Q: A glutamine sits beside a leucine on one strand of this binding site. The target is a bacterial Cupin 2 conserved barrel domain protein, and the binder is a nanobody, numbered sequentially along its chain.

Target: MTVRRGPPATKHGRTETYRKESTMGNEQVAPKTKGVTVELLSTVDLASEIEGMEGRQLRTRMVTIEPGGVFGPVHDHVGRPGTVYILQGTITDHRNGVATDYGPGVGWPEDRNTTHWLENRGTVPAVEISVDIVRKD

Starting binder: DVQLVESGGGLVQAGGSLRLSCAASGFTIPANYMYWGRQAPGKGREWVSGIIVLLNQAAYAKSVKGRFTISRDNAKNTLYLQMNNLKPEDTALYYCARVDVTEPDSAYWGQGTQVTVSS

The two are predicted to dock like this:
């Protein structure tokens, strides 16, 4: 588990030392979602693009997790495979009692074997881009 | 020296509008993400809205979605926050922030501009 404090920022006018109070979480406990905003950015209807993909779409979402925010409770990705890319900040991924920090430029898959919850222990918003295939319904 | 200067705050009646500006200068590396935050008296800092700079894609806190609009003018290196239908609970010191691309858990931020919404 990694707790990050922001370093002092360079000041002009007013700049304050940036400091974070870590959310102390039990790795075996997944809080409910708080401080998370999801924006749909784009979609592609797959029915006319790939044979056999009726009723499915490819979608790109922007997920913002505020400092201290949690994307929970524990959830899986069965039937909605995708990838995630970290644009900004640090996201802590919790799986089976193991916490792993991912920073900008990191990507990972989410598939039927992915069961996790996420949090932002940092002091700035964490932003991820999520691309997945889901049913349109 | 790097600089973020907020302006456009003031006293406004509930239901009114204000437009905040944040002029950025002195940065040699382009930002990938900028945002507005606010801090009400006696409360912690709250993220309000952020924008992915190159994509011009924005996100908003639930409390302001539909009322506030973040935008950026690349030619003027200025970030804006258009605030409509203001409510007393929007009263706060508003600051813009720019993440430090070399230290992604750090940000530069300005002195802020006060917004006071009277009922």
């Amino acid at each position: 588990m990694t707790v990050r404090r922001g370093p002092p920022a360079t000041k002009h006018g007013r700049t304050e030392t940036y400091r974070k109070e870590s959310t102390m979480g039990n790795e075996q406990v997944a809080p409910k979602t708080k401080g998370v905003t999801v924006e749909l950015l784009s979609t592609v209807d797959l029915a006319s693009e790939i044979e056999g993909m009726e009723g499915r779409q490819l979608r790109t979402r922007m997920v913002t997790i505020e400092p201290g925010g949690v994307f929970g409770p524990v959830h899986d990705h069965v039937g909605r495979p995708g990838t995630v890319y970290i644009l900004q900040g640090t996201i802590t991924d919790h799986r089976n009692g193991v916490a792993t920090d991912y920073g900008p430029g990191v990507g990972w898959p989410e598939d039927r074997n992915t069961t996790h919850w996420l949090e932002n222990r940092g002091t700035v918003p964490a932003v991820e881009i999520s691309v997945d295939i889901v049913r349109k319904d | 020296d790097v600089q973020l200067v907020e302006s456009g705050g003031g006293l406004v009646q509930a239901g009114g509008s204000l437009r905040l500006s944040c002029a950025a200068s002195g940065f040699t590396i382009p930002a990938n993400y900028m945002y507005w935050g606010r801090q009400a008296p006696g409360k912690g800092r709250e993220w309000v809205s952020g924008i992915i700079v190159l994509l011009n894609q924005a996100a908003y806190a639930k409390s302001v979605k539909g009322r506030f609009t973040i935008s950026r003018d690349n030619a003027k290196n200025t970030l804006y926050l258009q605030m409509n239908n203001l409510k007393p609970e929007d009263t706060a010191l508003y600051y813009c922030a720019r993440v430090d691309v070399t230290e992604p858990d750090s940000a530069y931020w300005g002195q802020g501009t006060q917004v006071t919404v009277s009922s």

What surrounds that glutamine?

A: Target Q88 meets binder Y33, V99 and the backbone of binder P104. Every structure and binding effect discussed here is computed rather than measured.

Q: The first round is I52F in CDR2, where isoleucine rests against target M62, L87 and V127. Does it give better predicted affinity than the start?

A: No, far poorer predicted affinity, with no reliable pose. A rigid ring probably overfills this hydrophobic spot.

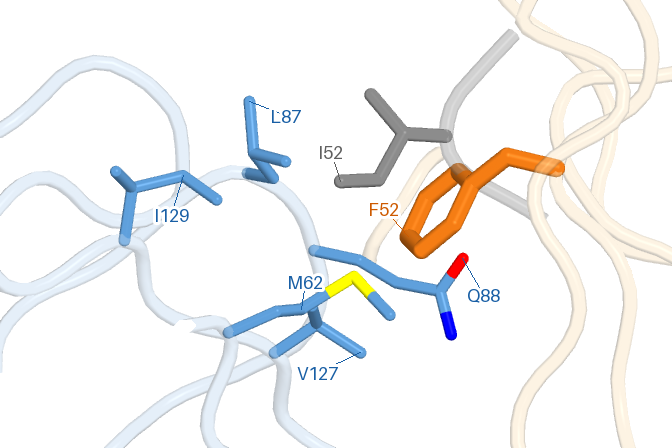
I52F near target M62, L87 and V127, with the old side chain gray, the new one orange and target residues blue. Throughout, dashed lines are the polar contacts of just the one model drawn; only those that persist from model to model count as bonds in the text.

Q: In CDR1, N32 hydrogen-bonds to the backbone of target L87. By your best estimate, does N32P strengthen, weaken or preserve binding?

A: It weakens it greatly, by this estimate, and the binder's placement becomes uncertain. Proline cannot donate a hydrogen bond and may also distort the loop.

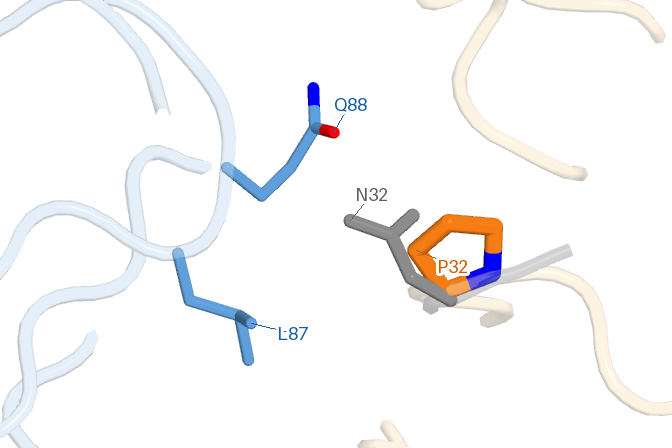
N32P laid onto the earlier pose, beside target L87 and Q88.

Q: Binder Y33 lies against target Q88, P125 and V127. Would Y33M disrupt binding?

A: Yes, predicted binding is badly disrupted, and no convincing complex emerges. Flexible methionine likely cannot replace a broad ring spanning those residues.

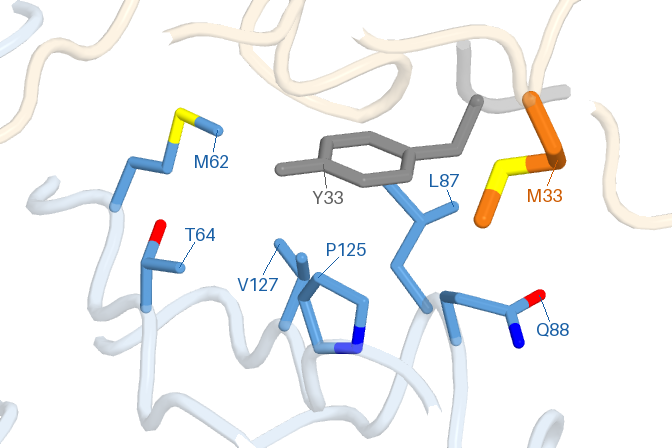
Y33M laid onto the earlier pose, near target Q88, P125 and V127.

Q: In CDR2, A59 only grazes target T37, E39, M62 and T64. Does A59Q impair binding?

A: No, it improves predicted binding and becomes the running best. Q59 leans on target M62 and hydrogen-bonds to its backbone and to T64, so longer polar reach may help. The pose also shifts, costing binder D105 its backbone hydrogen bond to target T123.

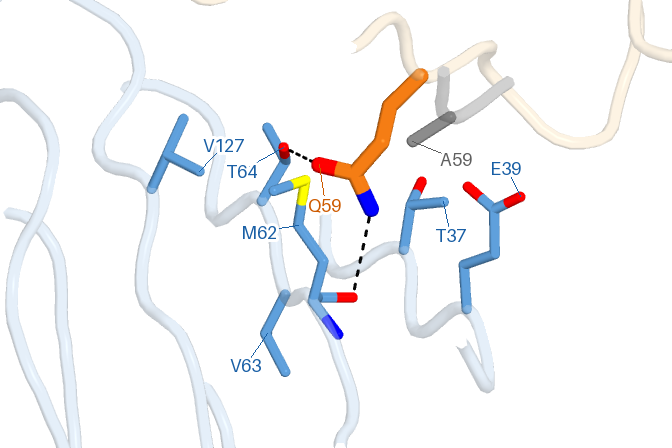
A59Q with target T37, E39, M62 and T64.

Q: Next come Q57L and S106K together. In CDR2, Q57 now touches target M62, while S106 in CDR3 skims target P7, P8, A9 and V124. True or false: this variant binds less tightly than the running best.

A: False; it is predicted to bind more tightly, and both replacements carry forward. L57 nestles against target L41 and M62, while K106 just brushes V124. Binder Q59 adds contact with target T37 and a hydrogen bond to the T64 backbone. Leucine plausibly suits its greasy neighbours, but neither replacement can be credited alone.

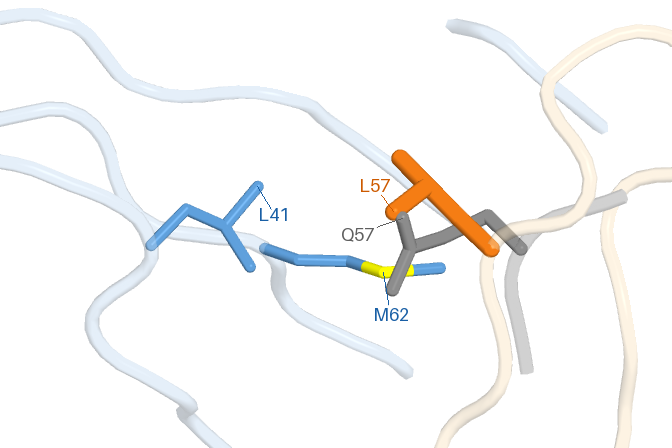
Q57L with target L41 and M62.

Q: T102 in CDR3 has no lasting contact with the target. Is T102N expected to increase affinity?

A: No; essentially no change is expected, so T102 stays. Asparagine finds no steady partner either, which probably explains the indifference.

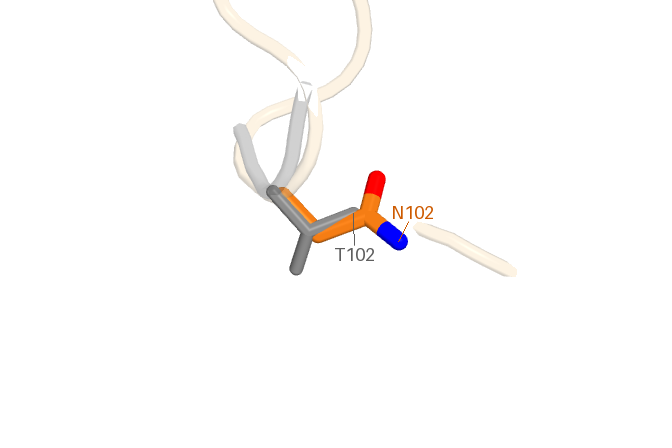
T102N, with no target residue close enough to draw.

Q: In the running best, D105 of CDR3 hydrogen-bonds to target T90. Does D105L give better affinity?

A: No, much poorer computed affinity, without a dependable pose. Leucine's side chain cannot hydrogen-bond, so a polar anchor is presumably lost.

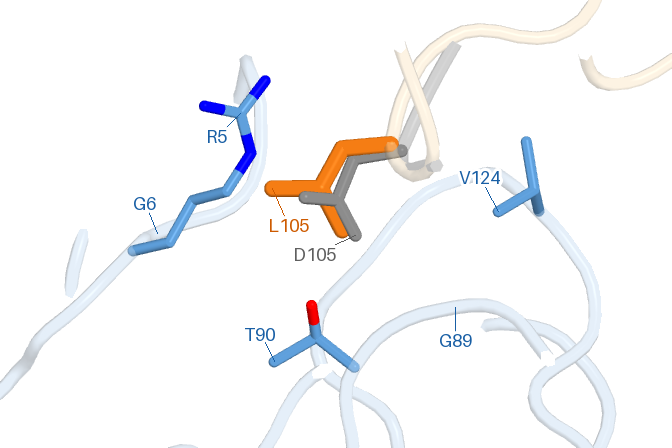
D105L laid onto the earlier pose, near target G89, T90 and V124.

Q: Also in CDR3, V99 sits against target Q88 and V124. What is your estimate for V99W?

A: Binding weakens sharply, by this estimate, and no clear docking remains. Tryptophan may be too bulky for the space valine fills.

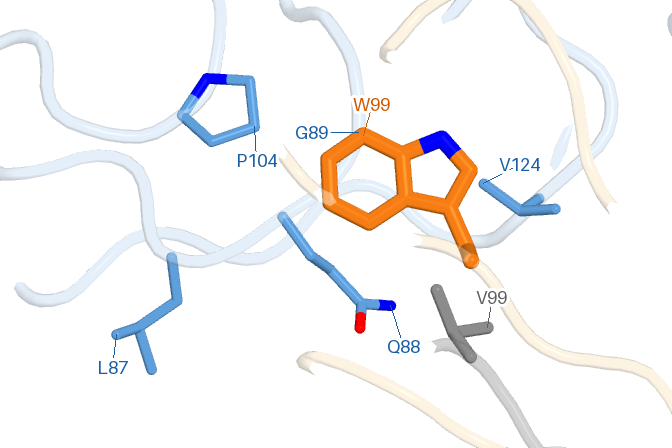
V99W with target L87, Q88 and V124.

Q: Would D105Y, another replacement of the binder aspartate that bonds to target T90, disrupt binding?

A: Yes, modelled binding is severely disrupted, leaving the pose unresolved. Tyrosine can hydrogen-bond, but its ring probably carries the hydroxyl too far out.

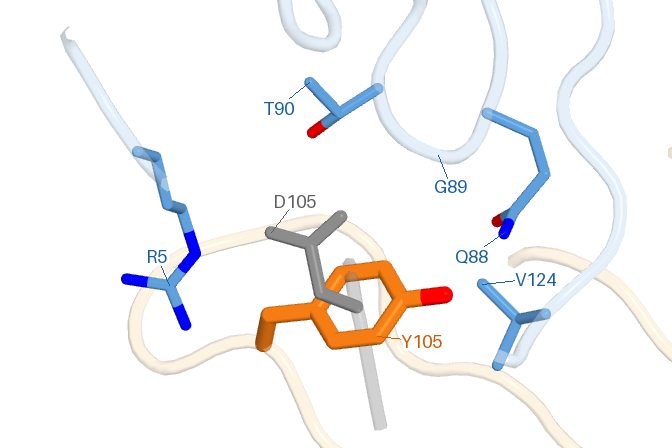
D105Y laid onto the earlier pose, near target Q88, G89 and T90.

Q: L55 in CDR2 leans on target L87. Does L55K impair binding?

A: Yes, predicted binding is heavily impaired, with no trustworthy placement. Trading a leucine pairing for a charge against a nonpolar surface is likely costly.

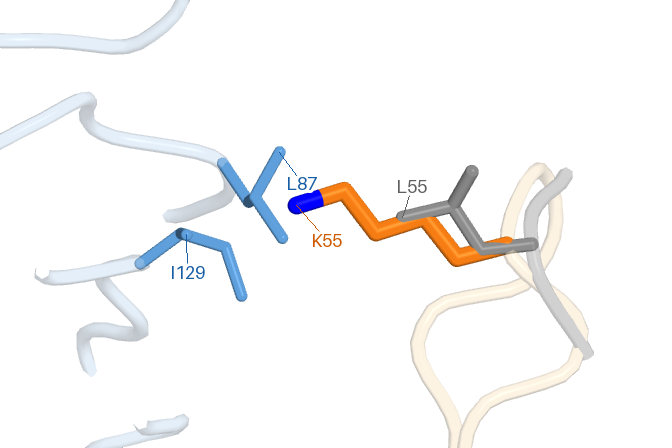
L55K laid onto the earlier pose, beside target L87 and I129.

Q: This round combines N32L and V99L. Binder N32 now hydrogen-bonds to target Q88 and the L87 backbone, while V99 touches target Q88 and V124. True or false: the variant binds less tightly than the running best.

A: True, far less tightly in the prediction, and it has no settled pose. Lost hydrogen bonds, crowding by the larger L99, or both could be responsible.

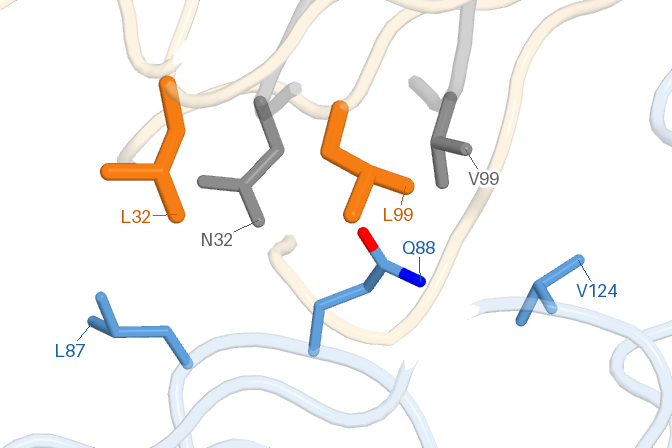
N32L and V99L with target L87, Q88 and V124.

Q: Is V99H alone, at that same contact with target Q88 and V124, expected to increase affinity?

A: No; a large decrease is expected, and the arrangement is uncertain. Like tryptophan and leucine, histidine is bigger than valine, which suggests that room is limited.

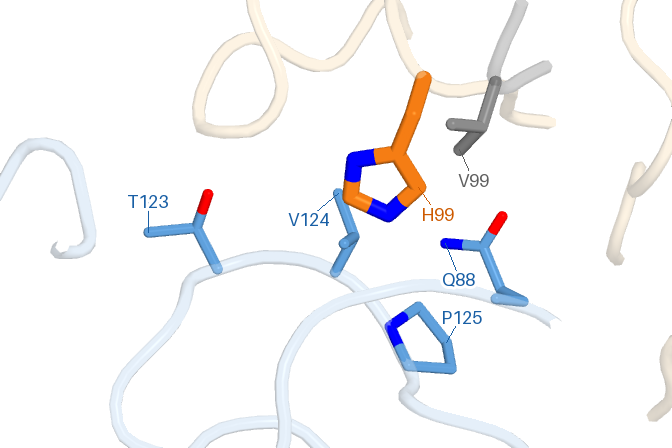
V99H laid onto the earlier pose, near target Q88 and V124.

Q: In CDR1, N32 bonds to target L87 and Q88, and Y35 rests on target P125. Does N32S with Y35L give better affinity than the running best has?

A: No, far poorer predicted affinity, with no credible complex. Serine may be too short for asparagine's bonds, and leucine lacks an aromatic face for the proline. Their effects cannot be separated here.

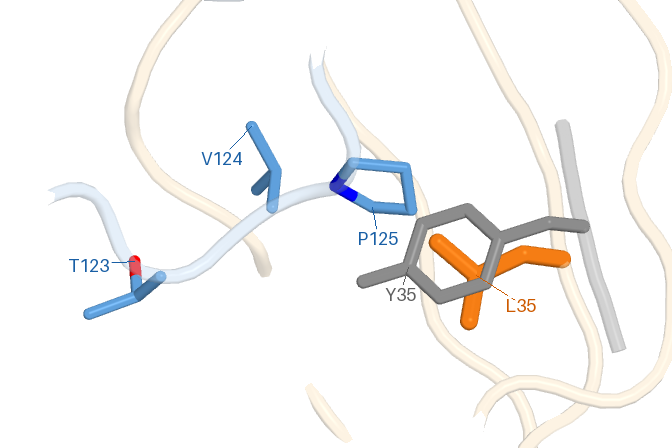
Y35L with target T123, V124 and P125.

Q: By your estimate, does Y35D alone, replacing the binder's ring on target P125, strengthen, weaken or preserve binding?

A: It weakens it greatly, by this estimate, and the binder cannot be placed reliably. Aromatic rings stack well on proline, and a small, charged aspartate is probably a poor substitute.

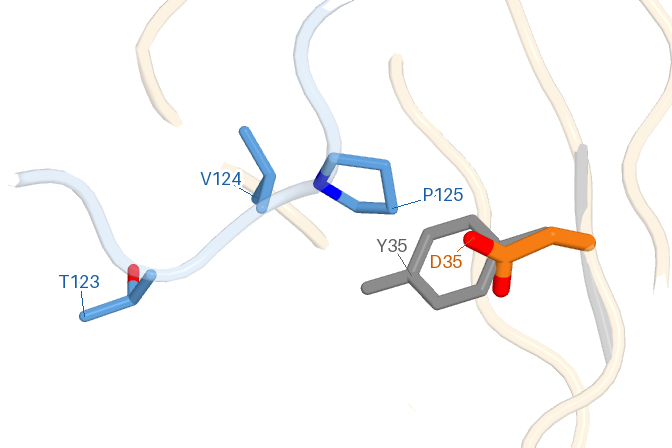
Y35D laid onto the earlier pose, near target T123, V124 and P125.

Q: Binder Q59 presses on target T37 and M62, and hydrogen-bonds to their backbones and to both the backbone and side chain of T64. Would Q59A disrupt binding?

A: No, it enhances predicted binding and is kept. A59 contacts target E39, and binder D105 gains a hydrogen bond to the backbone of target T90. The contacts do not explain why glutamine wins earlier and alanine wins now, though the intervening Q57L and S106K may alter what fits.

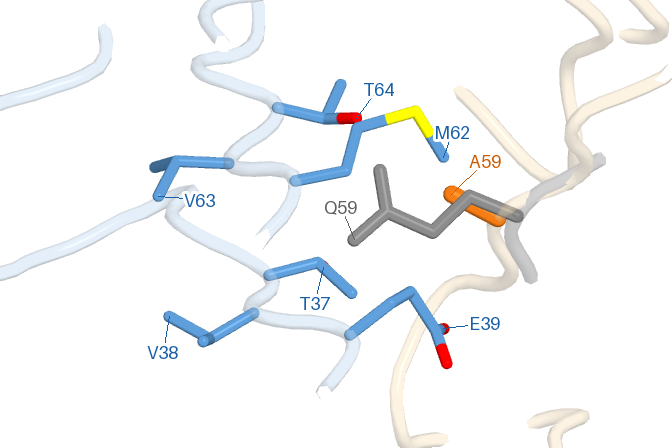
Q59A with target T37, E39, M62 and T64.

Q: Which design is best overall?

A: This one, which differs from the start only by Q57L and S106K and is predicted to bind far better: DVQLVESGGGLVQAGGSLRLSCAASGFTIPANYMYWGRQAPGKGREWVSGIIVLLNLAAYAKSVKGRFTISRDNAKNTLYLQMNNLKPEDTALYYCARVDVTEPDKAYWGQGTQVTVSS

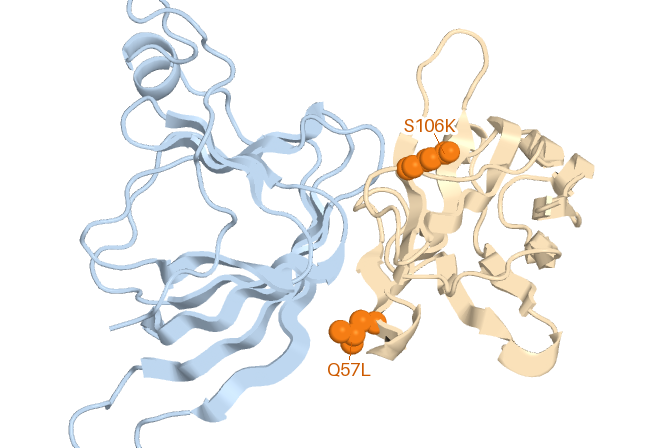
The final complex, with the target pale blue, the binder pale orange and the Q57L and S106K side chains as orange spheres.

Q: What does this target want from a binder?

A: The predictions favor aliphatic side chains in CDR2, with I52, L55 and L57 covering the patch formed by target L41, M62, L87 and V127. Around target Q88 and P125, they favor aromatic Y33 and Y35 and a compact V99. Short polar N32 and D105 supply hydrogen bonds along target L87, Q88 and T90.

In the binder's framework, W47 covers target T37, T64, E66 and P125, and K65 forms a salt bridge with target E39, though neither is varied here. Binder position 59 seems to depend on context, and position 102 tolerates asparagine. The predictions argue against extra bulk at binder positions 52 and 99, lysine at 55, losing either ring at 33 and 35, and giving up the short polar side chains at 32 and 105.